A phenylalanine, set on a helix between a nonpolar patch and a run of acidic residues, marked the middle of the site on the target, a death domain-containing protein from Burkholderiaceae. The binder was an antibody Fv. All structures and binding effects described here were computed, not measured.

Target sequence: MIPHLSERENAVERINSVCMRLFDLWCEHRSVTPLTYLLHCWPLMDSQPASIRRLRETLSELRKTHLETISAEAMQELFELADCADEILFQASVPERGARAIDRQSVRAVSA

Starting binder: VH: QVQLQESGPGLVKPSQTLSLTCSFSGFSFSIASMTAGWIRQPSGKGLEWLAYIDGDNEKEYNPSLKSRLTISKDTSKNQVSLKITSVTAADTAVYFCARENEKVLNYWGQGTLVTVSS VL: DIQMTQSTSSLSASVGDRVTITCRASQRIKYSLAWYQQKPGKAVKLLIYYASYLESGVPSRFSGSGSGTDYTLTISSLQQEDFATYFCQQSEEYPWTFGQGTKLEIK

Numbering is sequential along each chain. Binder residues carry VH or VL, and unmarked residues are the target's. At the start, VL tyrosines covered Leu67, Met75 and the central Phe79, while the VH loops met Asp83, Glu87, Arg56 and Arg63. Each mutant was compared with the parent, the best design up to that point.

## VL Tyr49 to Phe

The VL Tyr49 to Phe form was predicted to grip the target about as tightly as the parent, and was not kept. This framework tyrosine had rested on Met75 and Phe79 and hydrogen-bonded to Gln76. In a shifted pose, phenylalanine lost only the hydrogen bond, suggesting that the hydroxyl added little.

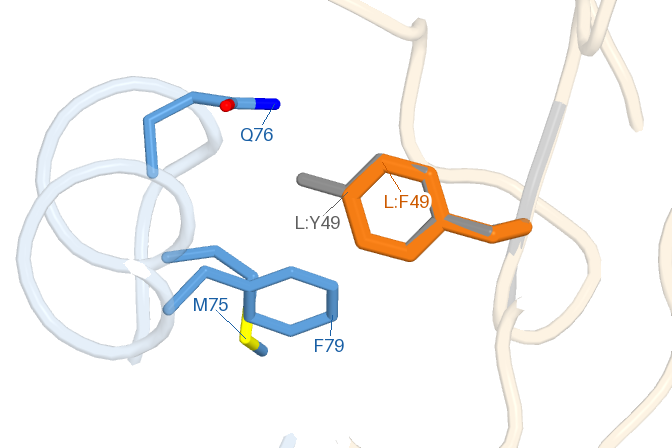
VL Tyr49 to Phe near Met75, Gln76 and Phe79, with the parent laid onto the new pose (old side chain gray, new orange, target residues blue). In every panel, a dashed line is a polar contact in that particular model; the description keeps to bonds found in a majority of the models.

## VH Phe29 to Gln, VL Tyr49 to Met

The binder with VH Phe29 to Gln and VL Tyr49 to Met was expected to bind less avidly than the parent, and was dropped. VH Phe29, in CDR-H1, had lain against Arg14, Asp83, Cys84 and Glu87. The mutant could not be placed reliably, and exchanging either ring for a flexible chain may have cost packing.

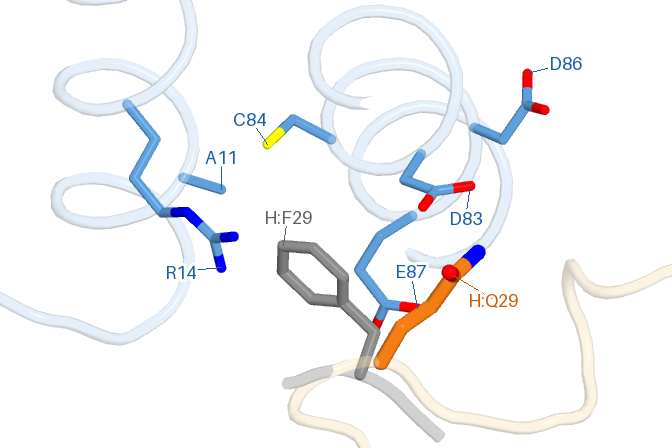
VH Phe29 to Gln, overlaid on the parent's pose, near Arg14, Asp83, Cys84 and Glu87.

## VL Tyr49 to Ser

For VL Tyr49 to Ser, the takeaway was that predicted binding deteriorated sharply, so the parent stayed. No dependable pose emerged. Since phenylalanine had been tolerated, the likely cause was losing the ring over Met75 and Phe79, which small, polar serine could not replace.

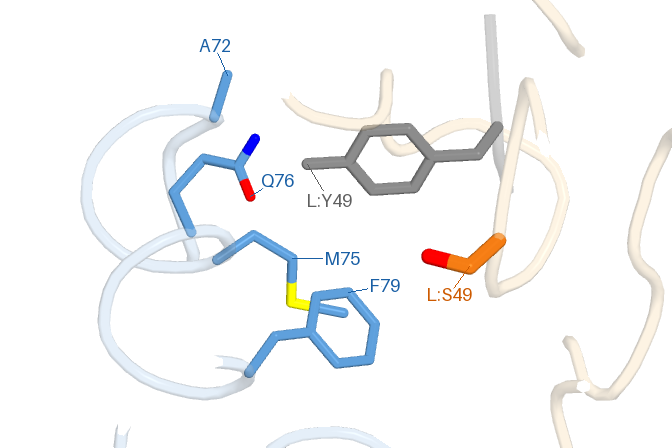
VL Tyr49 to Ser near Ala72, Met75, Gln76 and Phe79.

## VH Ser28 to Arg, VH Gly55 to Arg

The form with VH Ser28 to Arg and VH Gly55 to Arg was predicted to grip more tightly, and became the parent. In CDR-H1, VH Ser28 had hydrogen-bonded to Arg14. Arginine lay against that residue despite their like charges and formed a salt bridge with Glu80. In CDR-H2, VH Gly55 had only grazed Phe90, whereas arginine paired with Asp86.

The pose moved, and VH Ser33 transferred its packing from Asp86 to Glu87. Positive charge probably suited this acidic stretch, though neither substitution was tested alone.

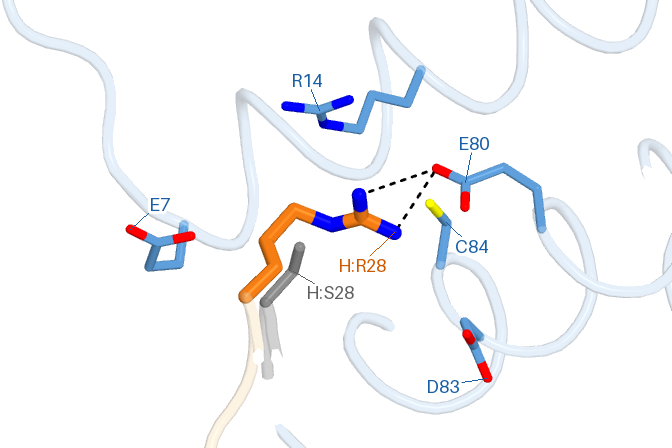
VH Ser28 to Arg near Arg14, Glu80 and Asp83.

## VL Tyr53 to Val

The binder with VL Tyr53 to Val was expected to bind less avidly, and was set aside. This CDR-L2 tyrosine had hydrogen-bonded to the backbone of Leu67 and Ile70 while packing against both, along with Ala72 and Met75. Valine reached only Ala72, so its shorter length and missing hydroxyl plausibly explained the loss.

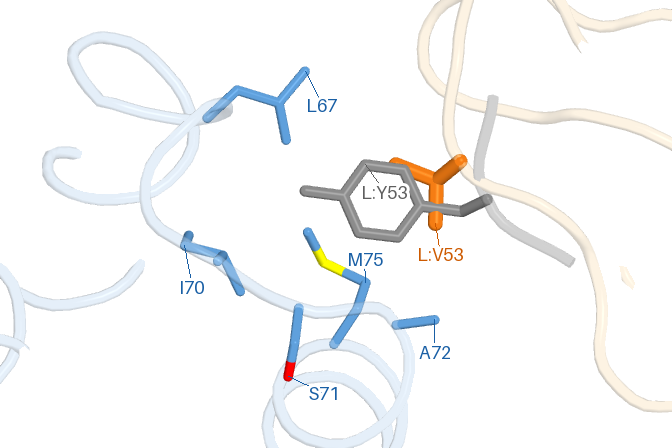
VL Tyr53 to Val near Leu67, Ile70, Ala72 and Met75.

## VH Phe29 to Ile, VH Arg99 to Ile

With VH Phe29 to Ile and VH Arg99 to Ile, computed binding deteriorated greatly, and the parent stayed. The ring had contacted Ala11, Asp83, Cys84 and Glu87, and the CDR-H3 arginine had formed a salt bridge with Asp83. Isoleucine offered neither a flat face nor a charge, but the pose was uncertain and the two effects could not be separated.

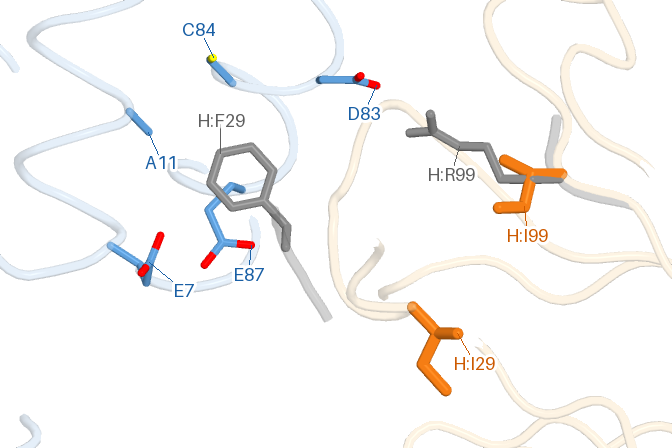
VH Phe29 to Ile and VH Arg99 to Ile, overlaid on the parent's pose, near Asp83, Cys84 and Glu87.

## VH Ala32 to Ser, VH Glu102 to Gly, VL Tyr31 to Gly

The form with VH Ala32 to Ser, VH Glu102 to Gly and VL Tyr31 to Gly was predicted to grip far less tightly, and was dropped. VH Ala32 had touched Phe90, and VL Tyr31 had covered Lys64 and Leu67. VH Glu102, in CDR-H3, had paired with both Arg56 and Arg63. Losing those salt bridges was a plausible cause, but three substitutions and no reliable pose left the question open.

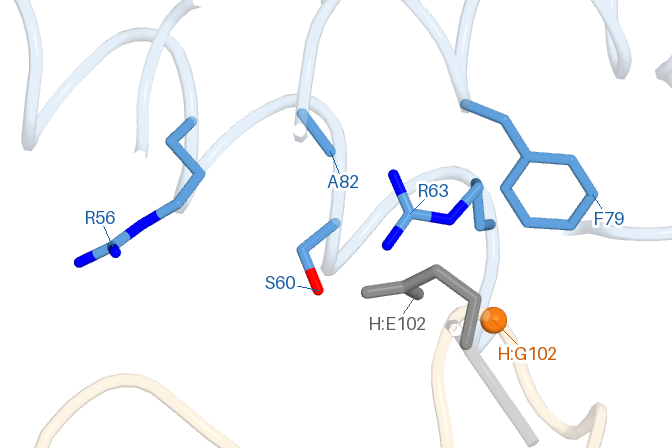
VH Glu102 to Gly near Arg56, Arg63 and Phe79.

## VL Tyr49 to Phe in the newer parent

The binder with VL Tyr49 to Phe was expected to bind about as avidly as this parent, and was not adopted. Here the tyrosine had no bond to Gln76, and both rings sat on Met75 and Phe79. VH Ser33 lost its packing against Phe90 without evident cost.

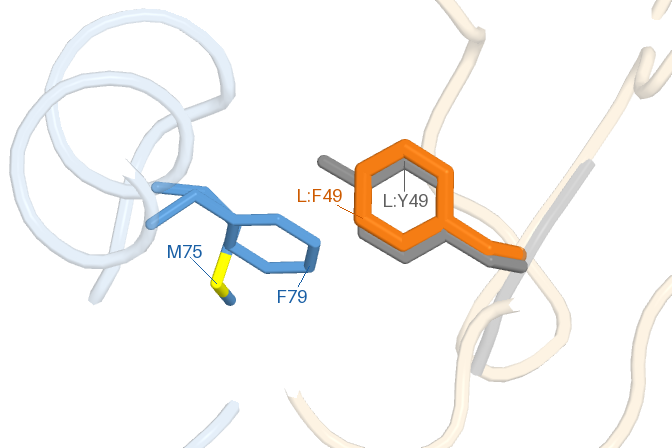
VL Tyr49 to Phe near Met75 and Phe79, with the parent laid onto the new pose.

## VH Asn101 to Arg

The takeaway for VH Asn101 to Arg was that predicted binding improved, making it the parent. This CDR-H3 asparagine had hydrogen-bonded to Asp83 and the Phe79 backbone. Arginine leaned on Phe79 and formed a salt bridge with Asp83, gains that apparently outweighed VH Val104 leaving Phe79.

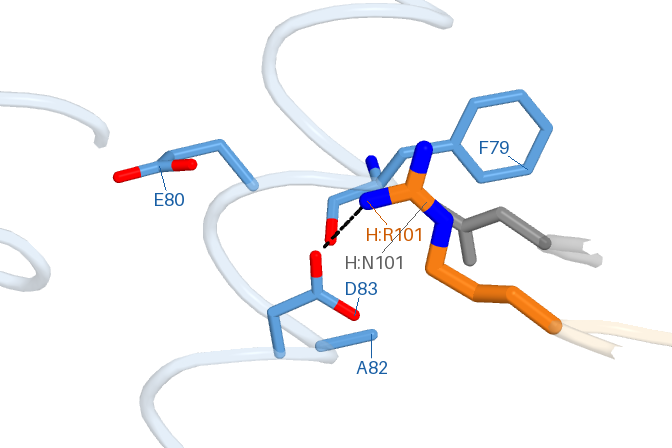
VH Asn101 to Arg near Phe79, Glu80, Ala82 and Asp83.

## VL Glu55 to Gln

The VL Glu55 to Gln form was modelled as gripping more tightly, and was carried forward. In the parent, this CDR-L2 glutamate only brushed Gln76, and glutamine made no lasting target contact. The contacts did not explain the gain.

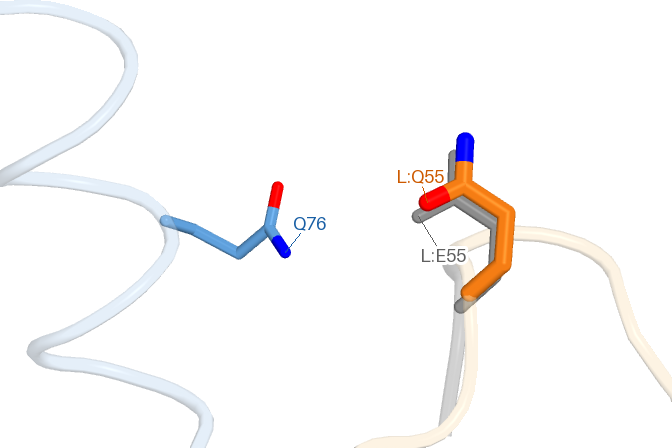
VL Glu55 to Gln near Gln76.

## VH Phe29 to Tyr

The binder with VH Phe29 to Tyr was expected to bind about as avidly as the parent, which stayed. Tyrosine preserved the packing against Asp83, Cys84 and Glu87 and added a hydrogen bond to Arg14. That bond may merely have replaced one to water.

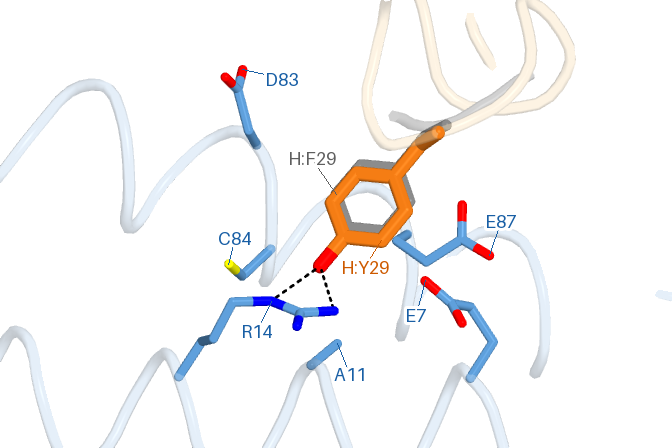
VH Phe29 to Tyr near Arg14, Asp83, Cys84 and Glu87.

## VH Arg101 to Leu, VL Lys30 to Asp, VL Ser32 to Glu

With VH Arg101 to Leu, VL Lys30 to Asp and VL Ser32 to Glu, computed binding improved, and all three entered the parent. Leucine gave up the salt bridge to Asp83 but nestled against Phe79, Ala82 and Asp83. Neither CDR-L1 position had held a steady contact. VL Asp30 still had none, while VL Glu32 paired with Arg63.

As the pose shifted, VH Arg28 gained a salt bridge to Asp83, VH Val104 returned to Phe79, and VH Glu102 exchanged Ala82 packing for a hydrogen bond to Ser60. Better charge pairing may have helped, but no single substitution could be credited.

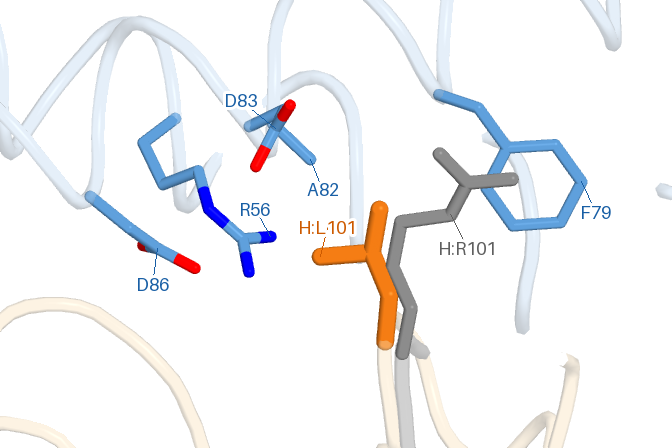
VH Arg101 to Leu near Phe79, Ala82 and Asp83.

## VL Tyr53 to Ser

The VL Tyr53 to Ser form was predicted to grip less tightly, and was dropped. Serine scarcely reached Leu67, losing both backbone hydrogen bonds and the packing against Ala72 and Met75. VL Tyr31 also left Leu67. As with valine, a short side chain seemed unable to span this patch.

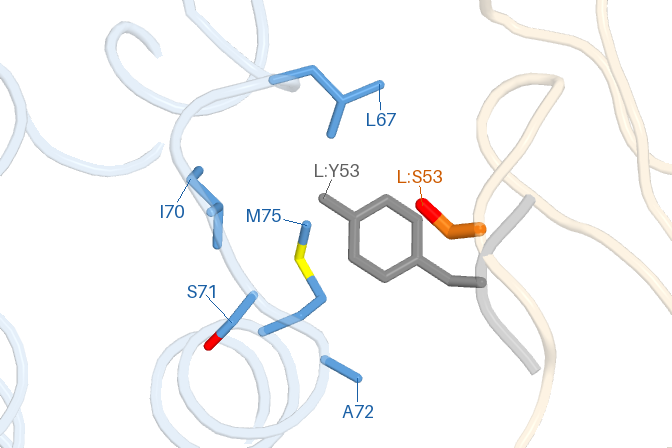
VL Tyr53 to Ser near Leu67, Ile70, Ala72 and Met75.

## VH Leu101 to Ser

The binder with VH Leu101 to Ser was expected to bind about as avidly as the parent, and was not kept. Serine still touched Phe79 and traded leucine's other packing for a hydrogen bond to Asp83. VH Glu102 regained Ala82, while VH Arg28 lost its bridge to Asp83. These exchanges appeared to balance.

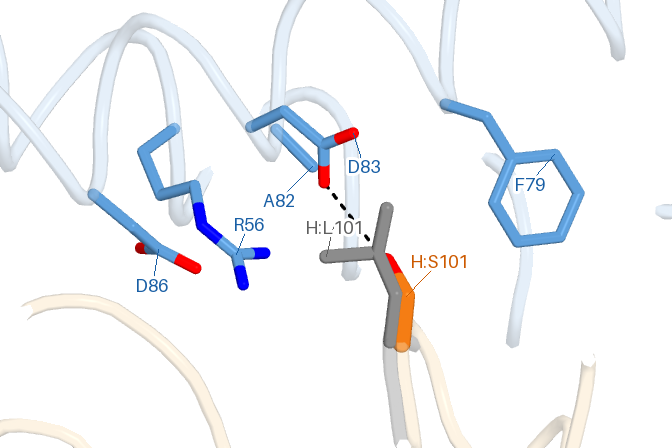
VH Leu101 to Ser near Phe79, Ala82 and Asp83.

## VL Tyr31 to Trp

For VL Tyr31 to Trp, predicted binding held roughly steady, and the parent stayed. Either ring at this CDR-L1 position rested on Leu67, and the larger one found no additional partner.

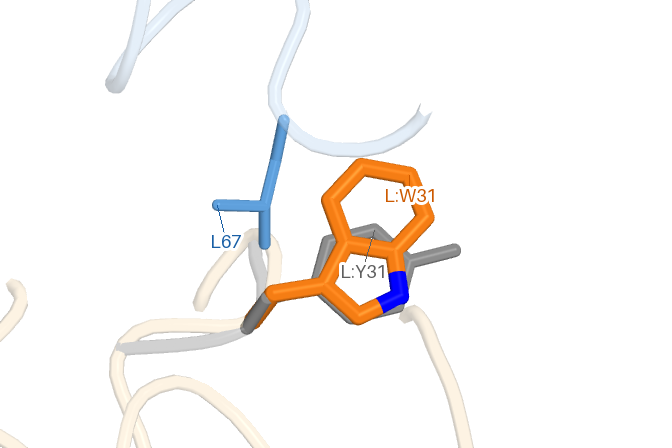
VL Tyr31 to Trp near Leu67.

## The best design and the target's preferences

The best design carried VH Arg28, VH Arg55, VH Leu101, VL Asp30, VL Glu32 and VL Gln55. It was predicted to bind far better than the start, with a confidently modelled interface.

Final binder: VH: QVQLQESGPGLVKPSQTLSLTCSFSGFRFSIASMTAGWIRQPSGKGLEWLAYIDRDNEKEYNPSLKSRLTISKDTSKNQVSLKITSVTAADTAVYFCARELEKVLNYWGQGTLVTVSS VL: DIQMTQSTSSLSASVGDRVTITCRASQRIDYELAWYQQKPGKAVKLLIYYASYLQSGVPSRFSGSGSGTDYTLTISSLQQEDFATYFCQQSEEYPWTFGQGTKLEIK

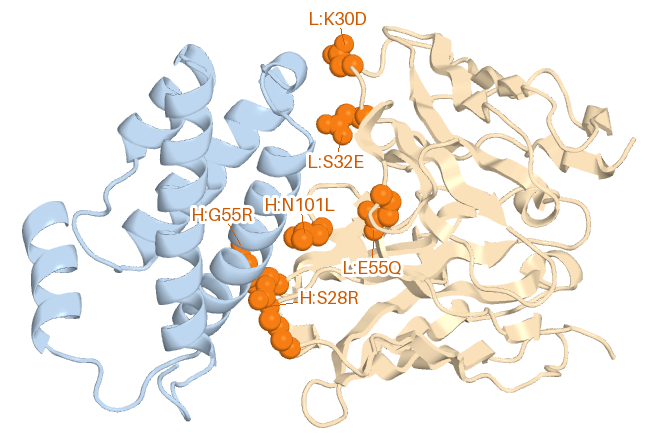
The final complex, with the target pale blue, the binder pale orange and side chains that differ from the start as orange spheres.

The predictions favored aromatic cover over Leu67, Met75 and Phe79. That meant tyrosine or phenylalanine at VL 49 and tyrosine at VL 53, beside the unvaried VL Tyr50. Either ring tried served at VH 29 and VL 31, and VH 101 accepted leucine or serine against Phe79.

They also favored complementary charges, though this evidence came from combined substitutions. Arginines at VH 28, VH 55 and VH 99 faced the acidic run of Glu80, Asp83 and Asp86, while glutamates at VH 102 and VL 32 met the basic patch of Arg56 and Arg63. Glutamine was preferred to glutamate at VL 55.

The clearest thing to avoid was a small side chain at VL 49 or VL 53. Mutants that removed the VH 29 ring or the charge at VH 99 or VH 102 also lost predicted affinity, always alongside other substitutions.